# Mutating a minibinder against an AA1-like domain

The target was an AA1-like domain-containing protein from Chaetomiaceae.

Target sequence: MHVSSGLITYALSFAALATATLALEPWLISELTTFSPPDRPGSSPHSVINATISDPNDQTPVTAFCAATWTFEESPYGTVNACSEVPGGRWRFAMLEAADGEPSPTTNFKLRFELDKDGQTLAGTASFRVGENLSGLCSAGGVCSFSLKKENTPFAVKQTLEN

Starting binder: MKLTRKQVKEKLKYKQRVLKREGLKSEIYAKLLDDGNADVITKIEDGYFKQRLEPDGDGPIDDVEEITEEDYKNMLKYFENLLD

This is the structural model for those sequences.
Amino acid sequence: MHVSSGLITYALSFAALATATLALEPWLISELTTFSPPDRPGSSPHSVINATISDPNDQTPVTAFCAATWTFEESPYGTVNACSEVPGGRWRFAMLEAADGEPSPTTNFKLRFELDKDGQTLAGTASFRVGENLSGLCSAGGVCSFSLKKENTPFAVKQTLEN
Amino acid sequence: MKLTRKQVKEKLKYKQRVLKREGLKSEIYAKLLDDGNADVITKIEDGYFKQRLEPDGDGPIDDVEEITEEDYKNMLKYFENLLD
Repeated sequence: MHVSSGLITYALSFAALATATLALEPWLISELTTFSPPDRPGSSPHSVINATISDPNDQTPVTAFCAATWTFEESPYGTVNACSEVPGGRWRFAMLEAADGEPSPTTNFKLRFELDKDGQTLAGTASFRVGENLSGLCSAGGVCSFSLKKENTPFAVKQTLEN
Repeated sequence: MKLTRKQVKEKLKYKQRVLKREGLKSEIYAKLLDDGNADVITKIEDGYFKQRLEPDGDGPIDDVEEITEEDYKNMLKYFENLLD
């Protein structure tokens, strides 16, 4: 048995793989809501944020649930919160102060999401503001609720690889 | 039981104070109804809303109706600015 000189062509074929690039699809927030407590004595002092996020780059994306609460005496900024356990990685998030305008953890803020997957950490940050991508109202009893506008749902969060 | 004009005004003052605390621009108007309730329309930044006030309650936030800007403008013709 002998083999022709065709074996050389396999080495050249591997060089062409460098021209293919794979761009990641952004993460998708399918729901984002904040709640502010009423401004009355005796009412619960707890504010809430709820968000759902998924990675459409997975073959079978699974939505993670992310939530945090804080009181008037607490700052939500910079606290890292684990999201619900899902297949495909570990999600966590933190609230950050808005860069522009008056910061508010319910009406004008940033969220940083992180995902640990396959030995890597990916992160994405996005800004949220009532009158831009959030809308909402207050009840007559003083509870306020703000959420993604329909036209901004799902909301795309561009992620990058962290070291 | 019927909402009085004074009761509606006090509820709207509270709503306005809460919205200011949230740092939000708002406009709030009301119409007292013959059945003893009141309708309230609110502009909050670029959103428009309608809700009903009843004498015995504040109404849950889930029952607030989002309305269009055109609906809001048409309703304004029949609503009062009780806050000044």

All structures and binding effects here were predicted from computer-generated interfaces, not measured.

## 1. Positions 24 and 51

Changing the binder from L to F at position 24 and Q to N at position 51 was predicted to make it bind far less strongly. The mutant had no reliable pose, so we can read only the old contacts. Binder L24, in a loop, had nestled against the target's T107, V130 and F146, while Q51, on strand 3, only grazed target residues 138 to 140. A rigid ring may have fitted poorly in the leucine's place, though either mutation could have been responsible.

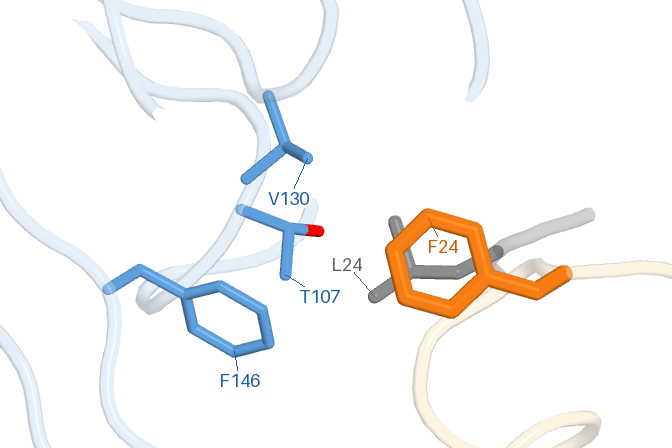
L to F at position 24 near target T107, V130 and F146, with the old side chain gray, the new one orange and target residues blue. Throughout, dashed lines are the polar contacts of just the one model drawn; a bond that most other predictions lack is treated as absent in the text.

## 2. Positions 59 and 61

Substituting G to D at position 59 and I to L at position 61 enhanced predicted affinity. In this binder loop, glycine had hardly reached the target's S139. Aspartate rested on target A140 and used its backbone to hydrogen-bond with S139 and G141. Binder L61 kept most of the isoleucine's packing, including target L137 and V143. The new bonds plausibly outweighed a lost salt bridge between binder D58 and target R40. This mutant became the template, the design on which further mutations were made.

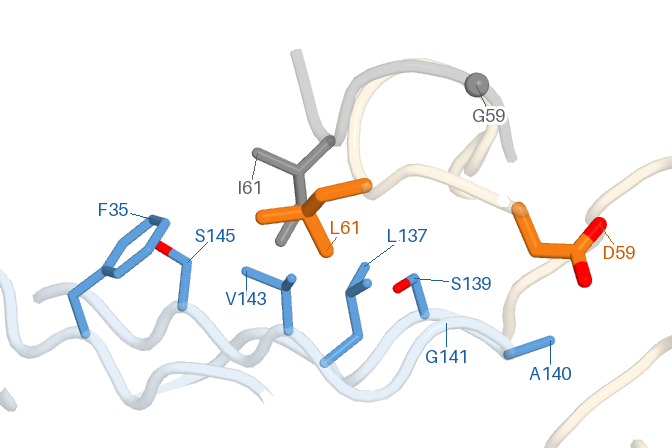
G to D at position 59 and I to L at position 61, with target L137, S139, A140, G141 and V143.

## 3. Positions 18 and 46

The model suggested that V to Q at position 18, with D to H at position 46, left affinity far lower than before. Binder V18, on helix 1, had lain against the target's C138 and G142. Glutamine hydrogen-bonded to target S36, P37 and G142 but left C138. Binder H46 found the backbone of target G136, giving up the aspartate's salt bridge to K149. The added hydrogen bonds apparently could not repay the lost nonpolar fit and charge pairing, and the template stayed.

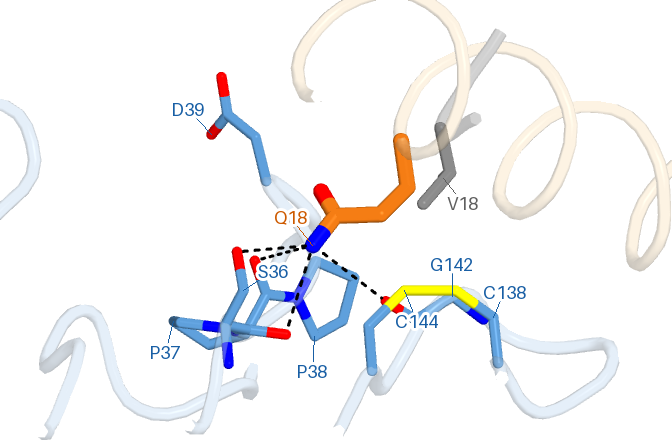
V to Q at position 18, with target S36, P37, C138 and G142.

## 4. Positions 22 and 45

For E to H at position 22 and E to W at position 45, the predicted verdict on binding was much worse, with no trustworthy pose. Binder E22, on helix 1, had hydrogen-bonded to the target's S36, T106 and T107 while lying across C144 and F146. Binder E45 had merely leaned on target V130. A carboxylate suits serine and threonine hydroxyls, so losing E22 was the likelier cause, although the bulky tryptophan could have contributed.

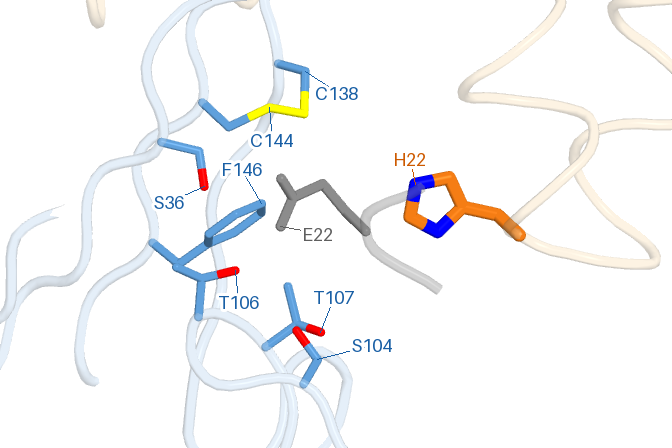
E to H at position 22, overlaid on the template's pose, with target S36, T106, T107, C144 and F146.

## 5. Positions 49 and 61

As a variant of the template, the mutant with F to Y at position 49 and L to F at position 61 was predicted to bind about equally well. On binder strand 3, tyrosine kept the old packing against the target's G136 and L137 and added a hydrogen bond to the G136 backbone. Binder F61 spread onto target C138 and C144, while binder Y14 lost its hold on target R40 and G142. Gains and losses may have cancelled, and neither mutation was kept.

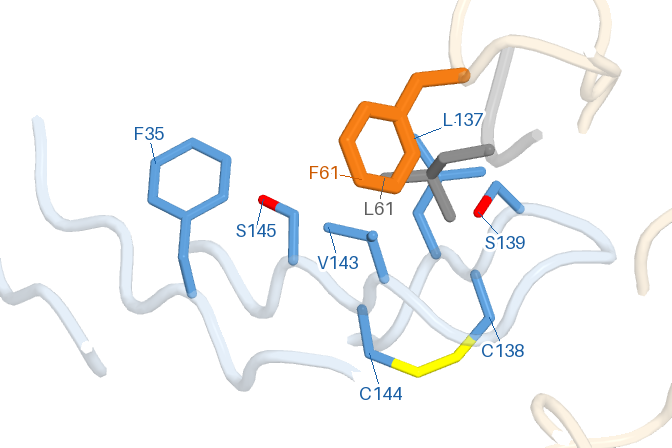
L to F at position 61, with target L137, C138, S139, V143, C144 and S145.

## 6. Positions 47 and 49

With G to P at position 47 and F to Y at position 49, predicted binding surpassed that of the template. Binder G47 had made no lasting contact, whereas proline sat against the target's G136 and may have stiffened its own loop. Binder Y49 shifted from target G136 toward C138, hydrogen-bonding to its backbone and keeping L137. Since tyrosine had brought no net gain in mutant 5, proline or the pairing probably mattered. Both mutations entered the template.

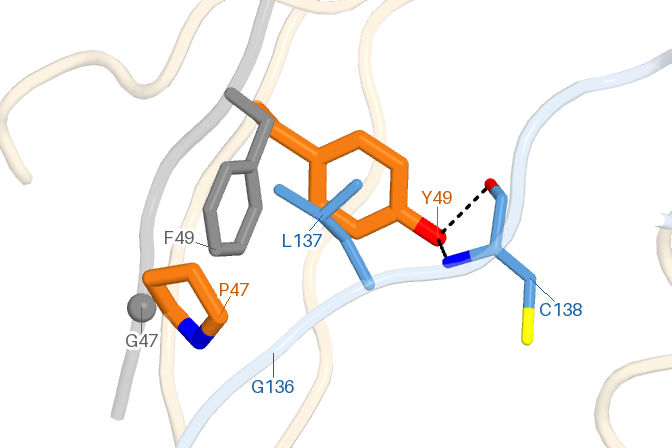
G to P at position 47 and F to Y at position 49, with target G136, L137 and C138.

## 7. Positions 51 and 61

Changing Q to D at position 51 and L to A at position 61 was expected to make the binder hold far less strongly, and no dependable pose emerged. In this template, binder Q51 hydrogen-bonded to the backbone of the target's A140, and binder L61 covered target L137, S139 and V143. Aspartate is shorter than glutamine and lacks its hydrogen-bond donor, while alanine offers little nonpolar surface. Either loss could have undone the interface.

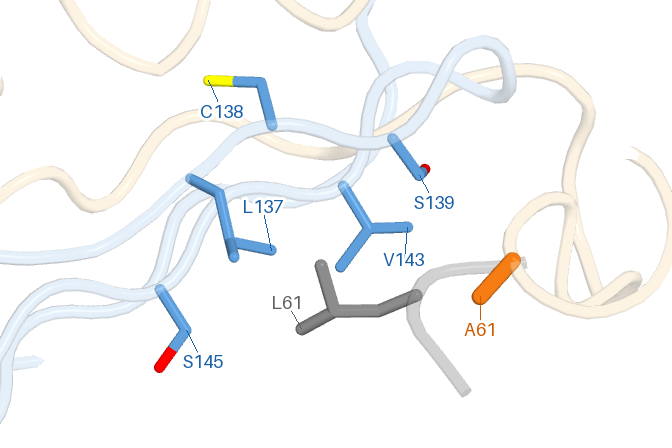
L to A at position 61, overlaid on the template's pose, with target L137, S139 and V143.

## 8. Positions 24 and 45

The substitutions L to A at position 24 and E to M at position 45 sharply reduced predicted affinity, leaving the pose uncertain. Binder E45 had scarcely brushed the target, so suspicion fell on binder L24. Alanine presumably could not fill the space beside the target's T107, V130 and F146. Together with mutant 1, this hinted that the site needed a side chain of about leucine's size.

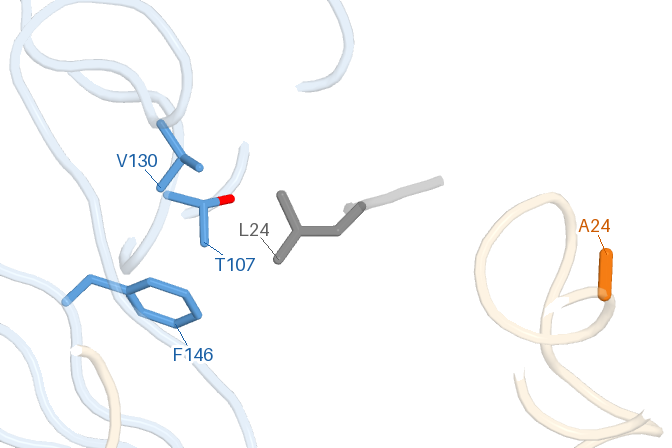
L to A at position 24, overlaid on the template's pose, with target T107, V130 and F146.

## 9. Positions 15 and 60

According to the model, K to M at position 15 and P to G at position 60 left affinity higher than before. On binder helix 1, methionine touched the target's A140 just as lysine had, and binder G60, like the proline, only skimmed target S139. The contacts did not explain the gain, though an uncharged side chain may have suited the nonpolar alanine better. This mutant became the template.

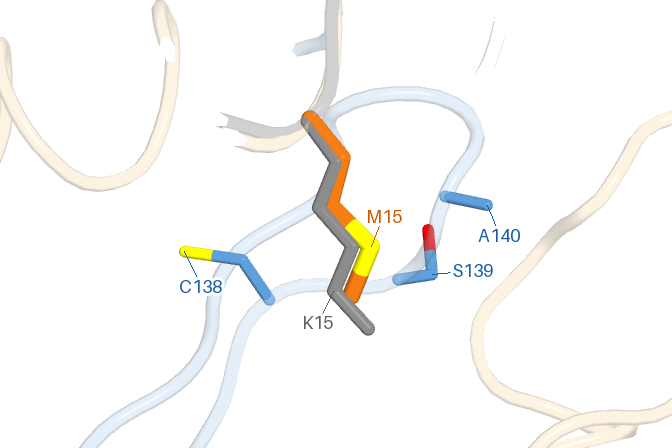
K to M at position 15, with target C138, S139 and A140.

## 10. Positions 21 and 66

For R to G at position 21 and E to D at position 66, the computed verdict was greatly worsened binding, without a convincing pose. Binder R21 had lain against the target's F72, whereas binder E66, on strand 4, hardly met target L137. Glycine removed that side chain and, being a poor helix former, may also have loosened helix 1. The template was unchanged.

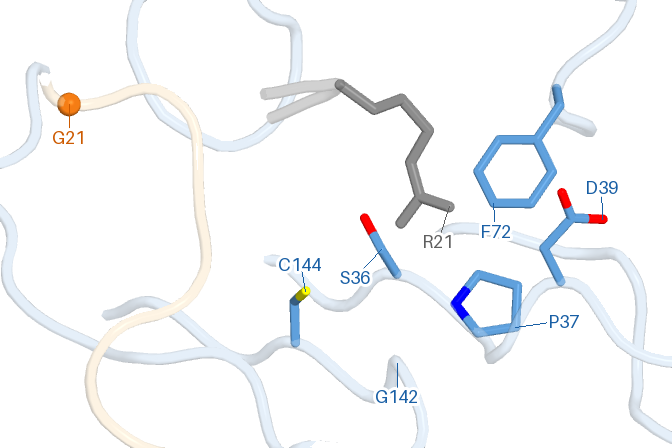
R to G at position 21, overlaid on the template's pose, with target S36, P37, D39 and F72.

## 11. Positions 19 and 60

The mutant carrying L to Y at position 19 and G to P at position 60 was modelled as a much weaker binder than the template. On binder helix 1, tyrosine kept the leucine's contact with the target's C138 and hydrogen-bonded to its backbone. However, binder Y49 lost its own bond there, and binder D46 and P47 came away from target S135 and G136. The restored proline still made little contact, so competition between the tyrosines was a plausible cause.

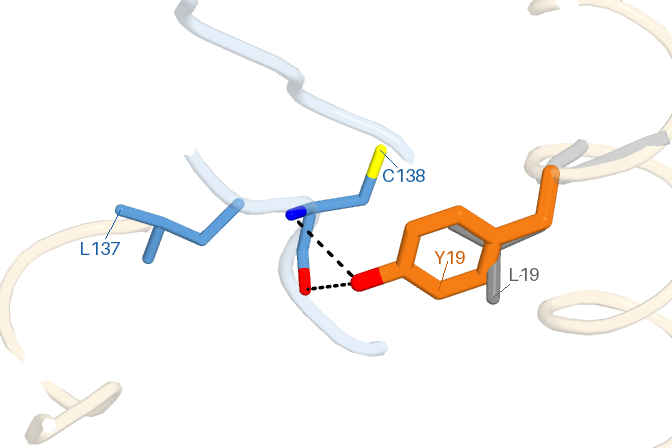
L to Y at position 19, with target L137 and C138.

## 12. Positions 49 and 52

With Y to F at position 49 and R to K at position 52, predicted binding resembled that of the template, which we therefore retained. Binder F49 still packed against the target's L137 and C138 but could not form the hydrogen bond. Neither residue at binder position 52 made steady contact. The ring thus seemed more important than its hydroxyl, although a new backbone bond from binder D46 to target G136 may have compensated.

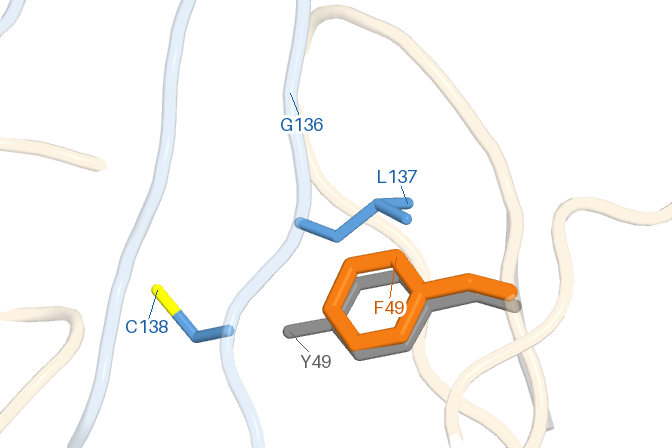
Y to F at position 49, with target G136, L137 and C138.

## 13. Positions 19 and 59

Changing L to Y at position 19 and D to Y at position 59 was predicted to make the binder hold less strongly. Binder Y59 stayed beside the target's S139 and A140 but lost the backbone hydrogen bond to G141. Binder Y19 again bonded to target C138, and binder positions 46, 47 and 49 lost the same contacts as in mutant 11. That repetition implicated Y19, though it was never tested alone.

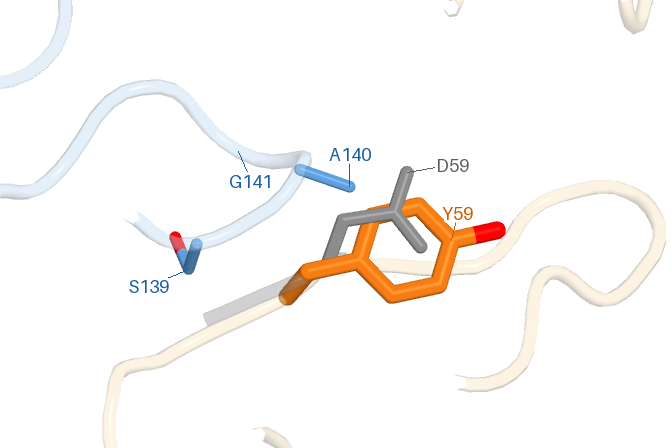
D to Y at position 59, with target S139, A140 and G141.

## 14. Positions 24 and 45

Substituting L to F at position 24 and E to D at position 45 greatly reduced computed affinity. Binder F24 still met the target's V130 and F146 but lost T107, and binder D45 lost even the glutamate's faint contacts. Nearby, binder R21 left target F72, and binder E22 lost its backbone bond to target S104. The larger ring may have nudged the end of helix 1 out of place.

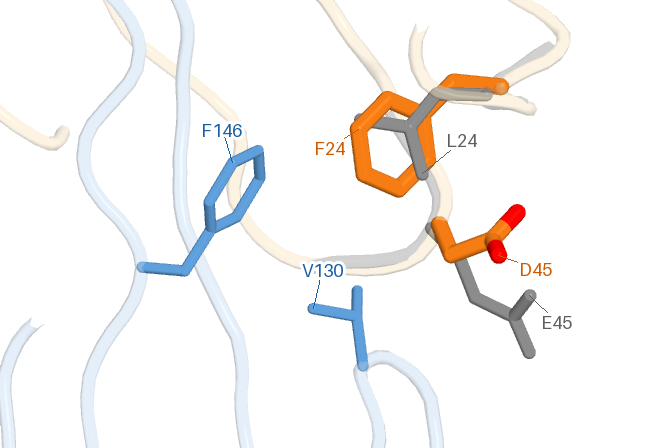
L to F at position 24 and E to D at position 45, with the template overlaid on the new pose beside target V130 and F146.

## 15. Positions 14 and 47

The model suggested that Y to W at position 14 and P to V at position 47 left affinity much lower than before. Binder Y14, on helix 1, had hydrogen-bonded to the backbone of the target's D39 and rested on G141 and G142. Tryptophan lost those interactions, lying against D39 and R40 instead. Binder V47 gave up the proline's contact with target G136. Both sites seemed to fit less well, so the blame could not be divided.

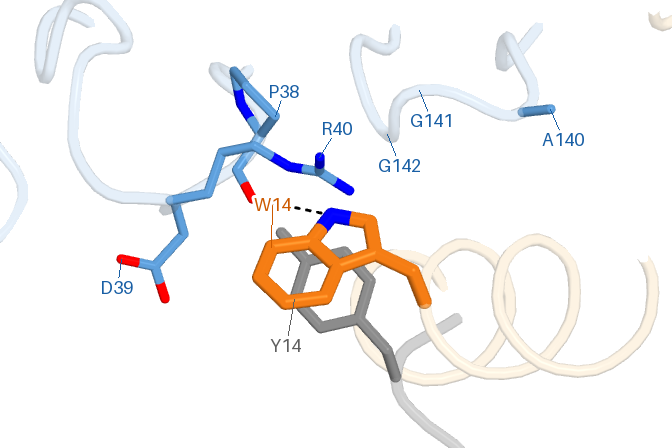
Y to W at position 14, with target D39, R40, G141 and G142.

## What the predictions favored

The best design was mutant 9, which also carried the mutations of mutants 2 and 6. It was predicted to bind far better than the starting binder, with a confidently modelled interface.

Final binder: MKLTRKQVKEKLKYMQRVLKREGLKSEIYAKLLDDGNADVITKIEDPYYKQRLEPDGDDGLDDVEEITEEDYKNMLKYFENLLD

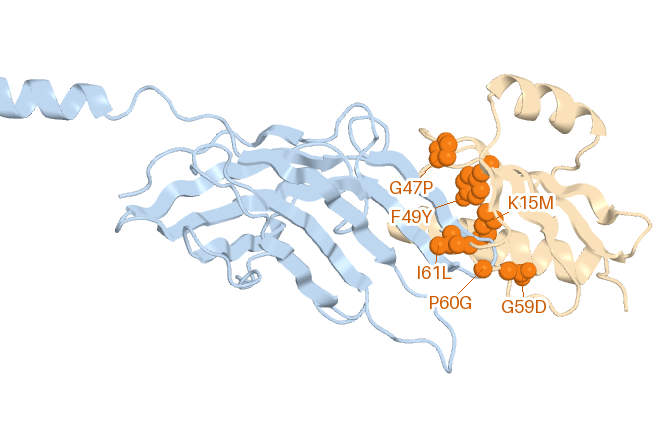
The final complex, with the target pale blue, the binder pale orange and side chains that differ from the start as orange spheres.

Because mutations came in pairs, the lessons for single positions remained inferences. Along binder helix 1 and the loop after it, the predictions favored Y14 for the target's D39 backbone, M15 beside A140, aliphatic V18 and L19 on C138, and R21 against F72. They favored the E22 carboxylate for target S36 and T106, and a leucine at position 24 against T107, V130 and F146.

Elsewhere on the binder, they favored acidic D46 opposite target K149, P47 on G136, and either aromatic ring, F or Y, at position 49. Binder Q51 and D59, followed by G60, suited the target's S139 to G141 turn, and position 61 took a sizeable hydrophobic residue.

The predictions argued against resizing L24, replacing E22, enlarging positions 14, 18 or 19, and trimming positions 21, 51 or 61. Above all, they disfavored new hydrogen bonds that came at the cost of existing packing.